A site made mostly of β-strand poses a mixed chemical problem. Its backbone groups and polar side chains need hydrogen-bond partners once water is displaced, while its nonpolar side chains need close cover. Here the site belongs to the RNA-binding protein Hfq, and the binder is a 126-residue nanobody.

Target sequence: MSNQASVQDEFLQALLKGKTPASVYLINGIRLSGQVASFDSYVVLLESPSGHQMVFKHAISTVMPSTGERAPRSLPNAEDNRARTSRA

Starting nanobody: EVQLVESGGGLVQPGGSLRLSCAASGRISSPIVMAWYRQAPGKGRELVAGIGRGGATLYADSVKGRFTISRDNAKNTLYLQMNSLRPEDTAVYYCVAARPKSPAFLFGSDLAYAYWGQGTLVTVSS

The two are predicted to dock like this:
Amino acid sequence: MSNQASVQDEFLQALLKGKTPASVYLINGIRLSGQVASFDSYVVLLESPSGHQMVFKHAISTVMPSTGERAPRSLPNAEDNRARTSRA
Amino acid sequence: EVQLVESGGGLVQPGGSLRLSCAASGRISSPIVMAWYRQAPGKGRELVAGIGRGGATLYADSVKGRFTISRDNAKNTLYLQMNSLRPEDTAVYYCVAARPKSPAFLFGSDLAYAYWGQGTLVTVSS
């Protein structure tokens, strides 16, 4: 069920094989930069100099290659979204 | 609620091995991501290894080839086999599990919303 092959997964595999830096845009507006280390049906694991990133696929809006450019970091706490949803 | 219980830490000589275990219990089964983080004295927390529910793995460069992360989904248990230990591996090792209801399991500040164990101390030499 979660293994419905997608164009996204083929794209992620290409980024992984090529060790291509990627920009990952989250649905909350955050942009992450890193190299795809691995992924499965639920998660993309990124490596970057600024830290390792374990990102749920459901939180991703777009993945695209970076041209070696370092992206600015954005913290979720800098968004209003974070302040509004701090309920457990 | 979720509890993560680590075991297997201790004092070991350089070149030795340890196997860490972490049992997850409570109202969470088969977390989407589990991971080991460590914190050396005077340093921040850093990822050691992560593993997705579907088997994807991630290792810090400093431990590749020496450490192996694995999980037993039926038991909600996470393992870290640590071989060829070095003094720089000395740290408190934490078991971490992603919350099932979070729309994202992020790094950095969002690790405050993951479940964390109490940590188990690994001391290599002295």

Every structure and effect on binding below comes from a computational assessment of the predicted interface, not from measurement. Numbering is sequential along each chain and follows no antibody scheme. All mutations are in the binder, and the parent is the best design so far.

## Round 1: G55->Y

G55 sits in CDR2, with no assignable contacts because the starting design has no reliable placement on Hfq. The model suggests that G55->Y leaves binding about unchanged. Placement stays uncertain, and the parent is kept.

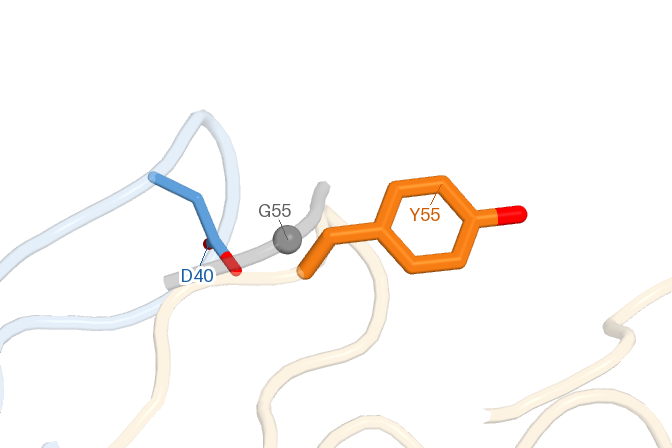
G55->Y near target D40, with the old side chain gray, the new one orange and target residues blue. These views use one predicted model apiece and draw its polar contacts as dashes; some don't hold up in repeat predictions, and the text doesn't count them.

## Round 2: I32->M, G52->Q, S109->V

These mutations fall in CDR1, CDR2 and CDR3 respectively, at residues with unknown partners. If all three are made, the nanobody is predicted to bind worse. No dependable pose emerges to explain why, and the set is dropped.

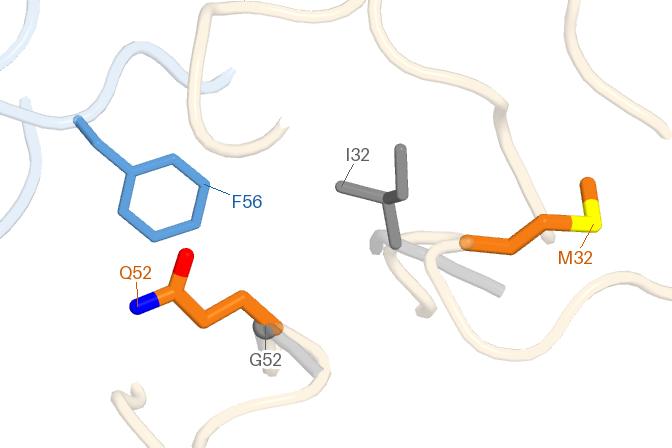
I32->M and G52->Q with target F56, the parent overlaid on the new pose.

## Round 3: A56->Y

A56 in CDR2 has no established contacts. With A56->Y, predicted binding appears diminished. The ring may need more room than a methyl, but the pose is too uncertain to tell. Alanine stays.

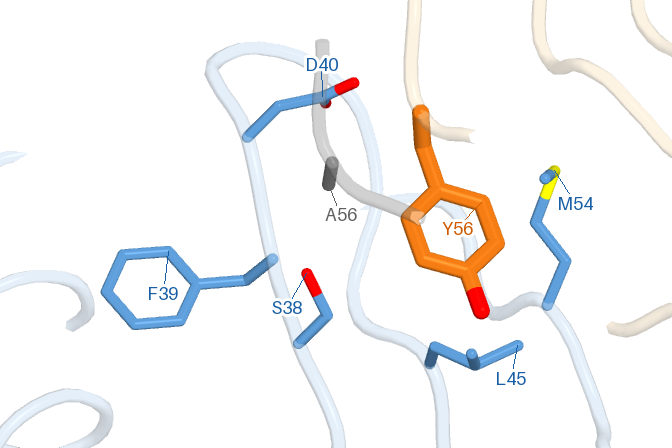
A56->Y with target S38, F39, D40, L45 and M54.

## Round 4: G52->R

CDR2 residue G52, its partners unknown, receives a long cationic side chain. One would expect this variant to bind more weakly than the parent. It has no trustworthy pose, so size and charge both remain possible causes. Glycine stays.

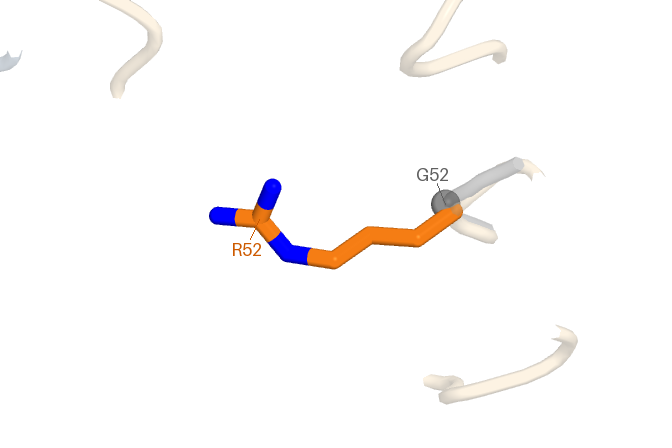
G52->R, the parent overlaid on the new pose, with no target residue close enough to draw.

## Round 5: V33->R

V33 is a small hydrophobic CDR1 residue, also without assignable contacts. Modeling suggests that V33->R loosens binding. The unsettled complex offers no explanation, and valine is retained.

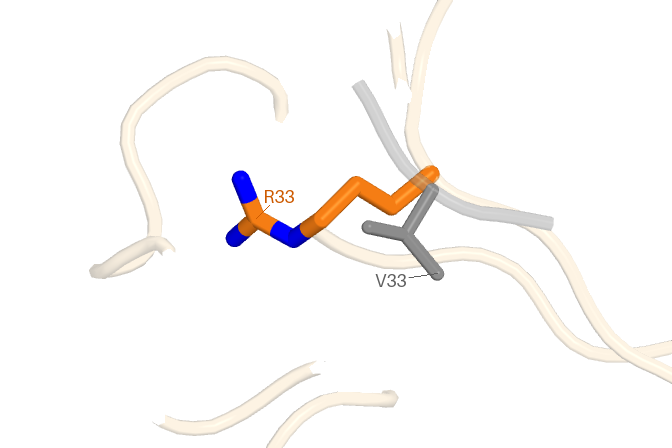
V33->R, the parent overlaid on the new pose, with no target residue in drawing range.

## Round 6: R53->H, G55->D, F107->W

Two mutations make CDR2 less positive and the third enlarges a CDR3 ring, all at positions with undefined contacts. If they are made together, the nanobody is expected to bind worse. The pose remains unreliable and their effects cannot be separated. None is kept.

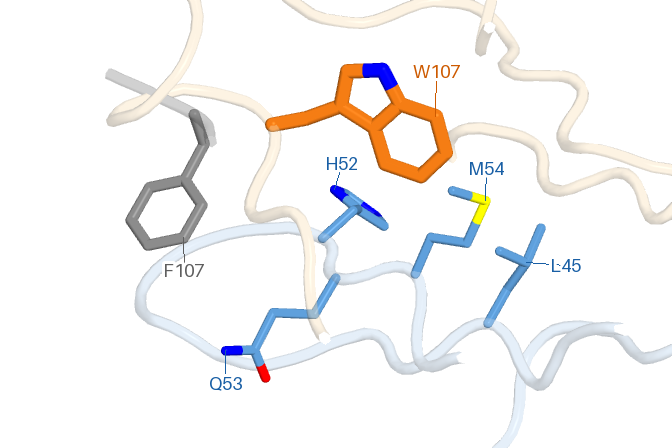
F107->W with target L45, H52, Q53 and M54, the parent overlaid on the new pose.

## Round 7: L106->R

L106 in CDR3 has no known partner. In the presence of L106->R, predicted binding appears enhanced. The nanobody now takes a credible pose, with R106 lying against target Q53. A side chain with a polar end probably suits that glutamine's surroundings better than leucine does. L106->R enters the parent.

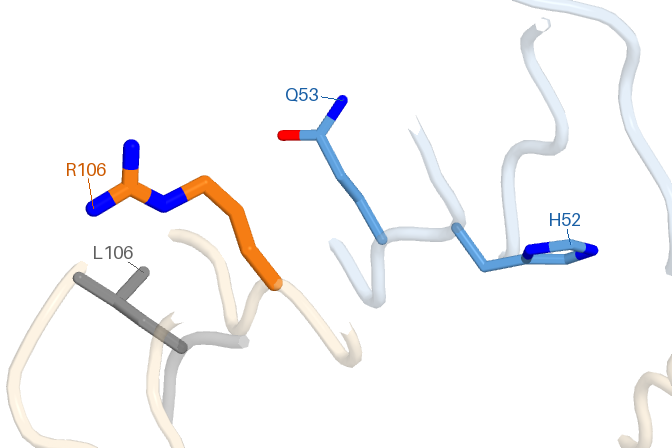
L106->R with target H52 and Q53, the earlier binder overlaid on the new pose.

## Round 8: V33->R

In the current parent, V33 rests against target M54. One would expect the V33->R variant to bind far more weakly. The defined pose is lost, plausibly because a long, charged group cannot replace a nonpolar contact with methionine. Valine stays.

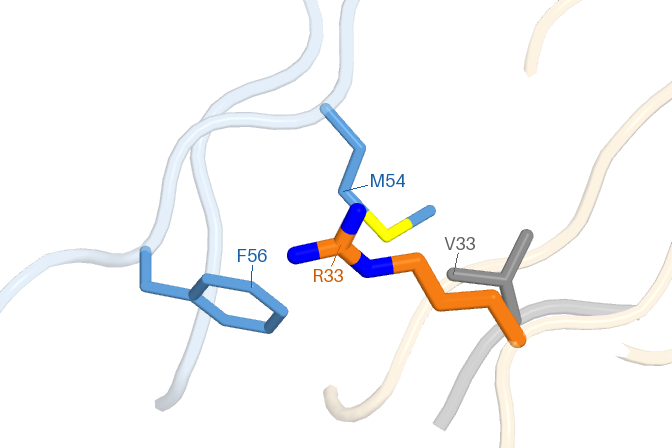
V33->R with target M54 and F56.

## Round 9: G52->A

Binder G52 only grazes target D40 and M54. The modeled complex suggests that G52->A tightens binding. A52 itself just brushes target D40 and V43, but binder I32, P100 and F105 all gain contact with target M54, while binder P103 leaves target L26. The benefit may be indirect, with alanine steadying CDR2 and letting neighboring loops settle. G52->A is carried forward.

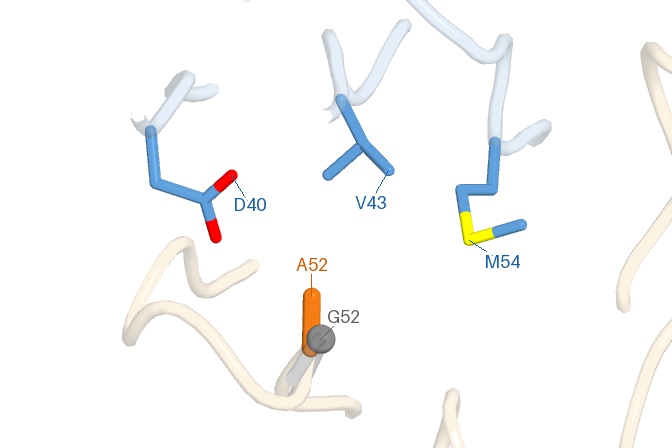
G52->A with target D40, V43 and M54.

## Round 10: L58->V

L58 in CDR2 lies against target L45 and H52. If L58->V is made, the nanobody is predicted to bind about equally well. Valine reaches both partners, so leucine's extra carbon seems dispensable. The parent keeps leucine.

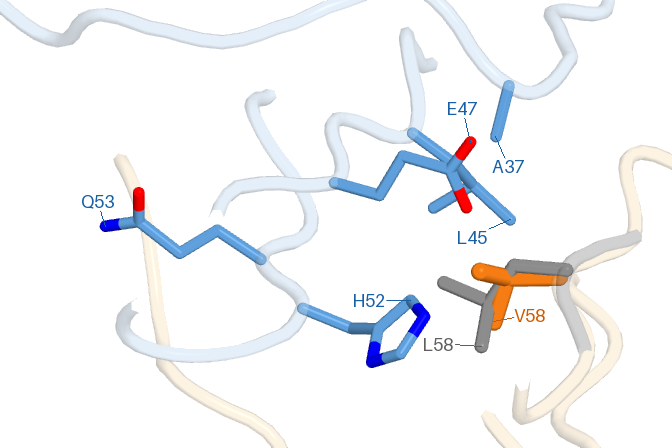
L58->V with target A37, L45, E47, H52 and Q53.

## Round 11: A52->T, A56->L, T57->R

In CDR2, A52 lightly contacts target D40 and V43. Binder A56 nestles against target S38, F39, D40 and L45, and the backbones of A56 and T57 hydrogen-bond to target D40 and S38 respectively. With all three mutations, predicted binding appears greatly diminished.

The pose shifts. T52 hydrogen-bonds to target D40 and presses on V43 and M54, and binder V33 gains target F56. However, L56 loses target L45 and the D40 bond, and R57 finds no stable partner. Binder G54 also loses its bond to target D40, I32 leaves target M54, and framework L47 leaves target H52. Added bulk likely displaces a closely fitted loop, though no single mutation can be blamed. All are dropped.

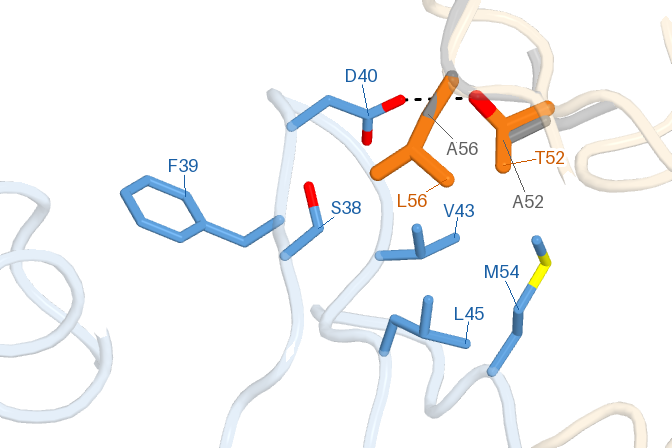
A56->L and A52->T with target S38, F39, D40, V43, L45 and M54, the parent overlaid on the new pose.

## Round 12: A104->V

A104 in CDR3 makes only glancing contact with target L32, M54 and V55. One would expect the A104->V variant to bind more tightly. Valine sits firmly against target L32 and V55, its two added methyls probably filling nonpolar space that alanine leaves open. A104->V joins the parent.

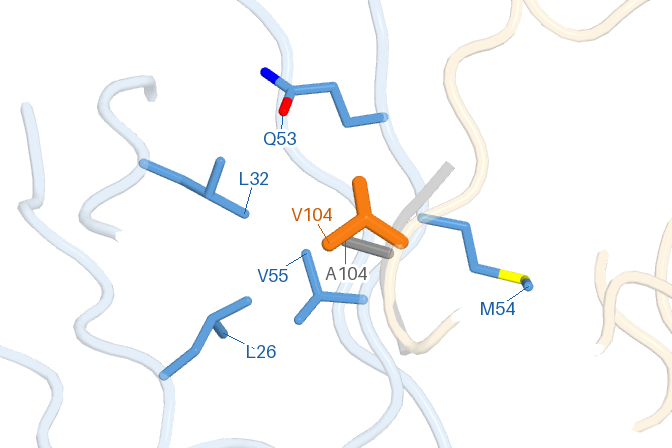
A104->V with target L26, L32, Q53, M54 and V55.

## Round 13: L58->F

Binder L58 still contacts target L45 and H52. The modeled complex suggests that L58->F loosens binding. Phenylalanine has the same partners, so the contacts do not explain the loss, although a rigid ring may fit less comfortably. Leucine stays.

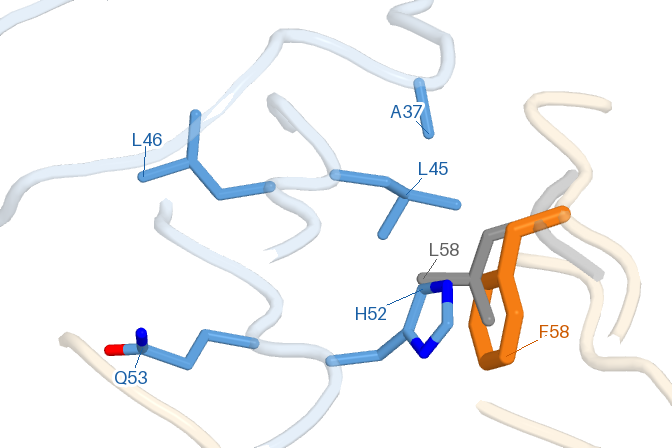
L58->F with target A37, L45, L46, H52 and Q53.

## Round 14: R106->H

In this parent, R106 only skims target L32, H52 and Q53. If R106->H is made, the nanobody is expected to bind about as well. H106 lies against target Q53 and hydrogen-bonds to it, and binder V104 also reaches Q53. The new bond may merely repay the cost of displacing water, leaving either polar residue suitable. Arginine is retained.

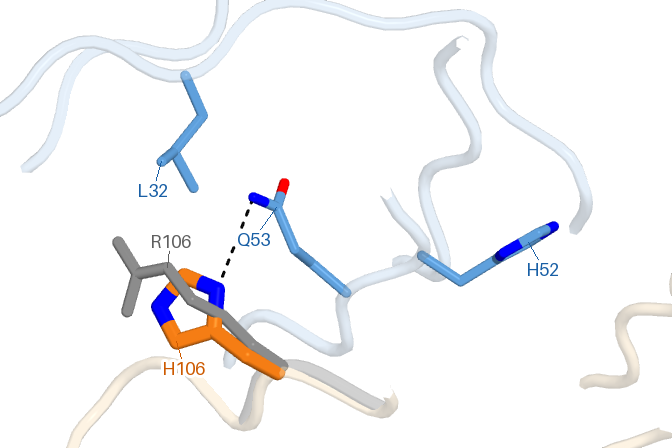
R106->H with target L32, H52 and Q53.

## Round 15: L58->V

Binder L58, against target L45 and H52, is shortened again, now with V104 present. With L58->V, predicted binding appears essentially unaffected. Both contacts persist, suggesting that either aliphatic side chain suffices. The parent is unchanged.

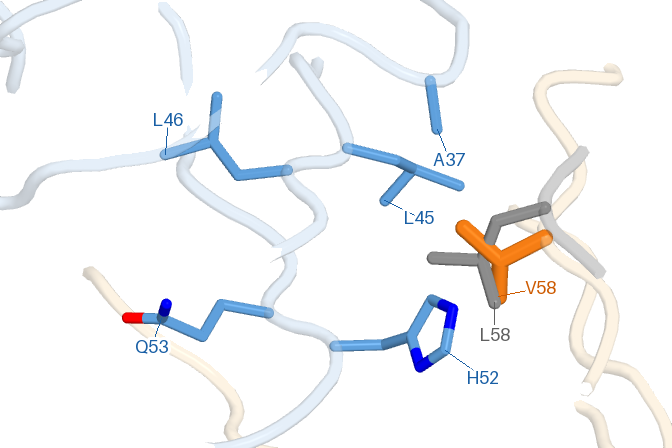
L58->V with target A37, L45, L46, H52 and Q53.

## Round 16: V33->L, L58->V, P103->N

Binder V33 touches target M54, and L58 touches target L45 and H52. P103 in CDR3 rests on target A59 and shares a backbone hydrogen bond with target F56. One would expect the triple variant to bind more tightly than the parent.

All those contacts survive. N103 adds a hydrogen bond to target H58, V58 adds target A37 and E47, and binder I32 gains target V43. Since L58->V alone is neutral in earlier parents, the gain may come from the other mutations or from the combination. All three are carried forward.

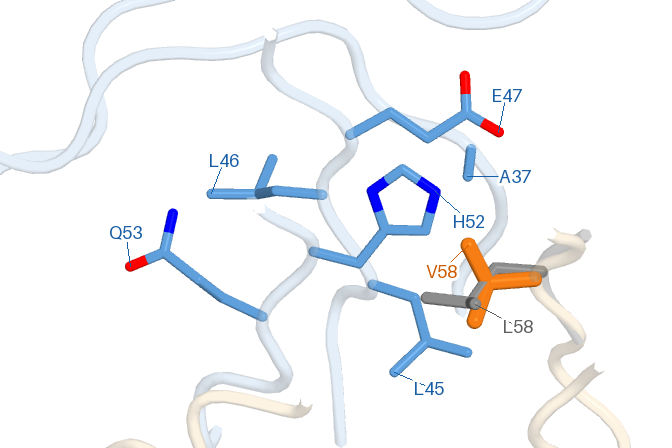
L58->V with target A37, L45, L46, E47, H52 and Q53.

## Round 17: N103->F

Binder N103 hydrogen-bonds to target H58, touches A59 and pairs with the F56 backbone. The modeled complex suggests that N103->F leaves binding about the same. F103 gives up the H58 bond, keeps the other two contacts and spreads over target L26, I27 and N28. Broader packing may offset the lost bond. Asparagine stays.

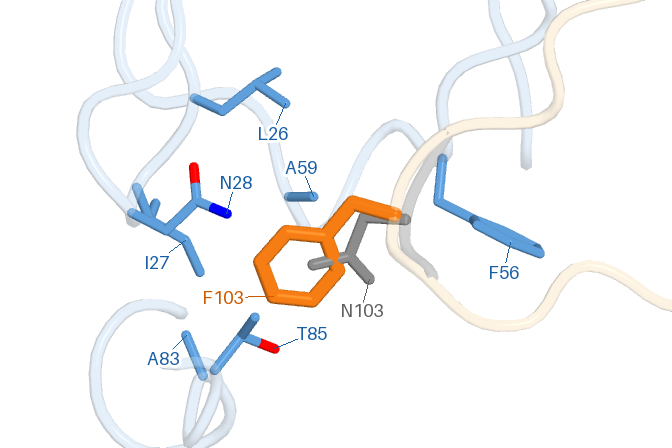
N103->F with target L26, I27, N28, F56 and A59, the parent overlaid on the new pose.

## The resulting design

The best design is the round 16 variant, carrying V33->L, G52->A, L58->V, P103->N, A104->V and L106->R. It is predicted to bind far better than the start, with a confidently modeled interface.

Final nanobody: EVQLVESGGGLVQPGGSLRLSCAASGRISSPILMAWYRQAPGKGRELVAGIARGGATVYADSVKGRFTISRDNAKNTLYLQMNSLRPEDTAVYYCVAARPKSNVFRFGSDLAYAYWGQGTLVTVSS

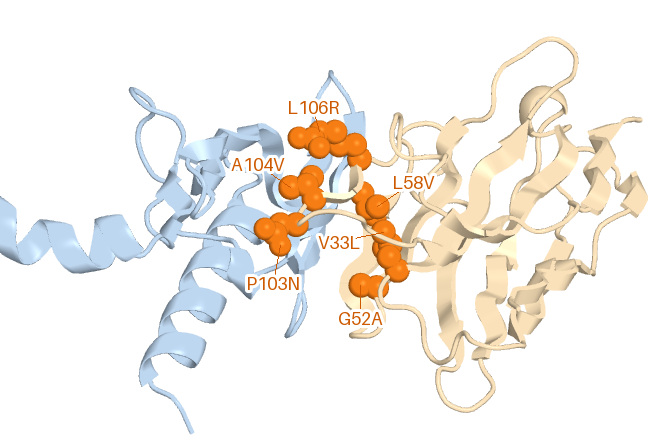
The final complex, with Hfq pale blue, the nanobody pale orange and side chains that differ from the start as orange spheres.

## What Hfq wants from a binder

The predictions favor an interface built on backbone hydrogen bonds. CDR3 residues 103, 105 and 107 pair with the main chain of target F56, M54 and H52, like an added strand. Along it, they favor valine at 104 against target L32 and V55, and arginine or histidine at 106 beside target Q53. Position 103 accepts asparagine or phenylalanine. Binder F105 and an aliphatic residue at 33 cover target M54, while binder I32 and P100 cover target F56.

In CDR2, the backbone of residues 54 to 57 bonds to target D40 and S38. Compact side chains are favored here: alanine at 52 and 56, and valine or leucine at 58. Nearby, framework K64 forms a salt bridge with target E47, which also lies close to the like-charged binder D61, though neither binder position is tested.

The predictions disfavor arginine at binder positions 33 and 52, tyrosine at 56, phenylalanine at 58, and enlarging several CDR2 residues at once. Extra side-chain contacts appear to be a poor trade when they cost backbone hydrogen bonds.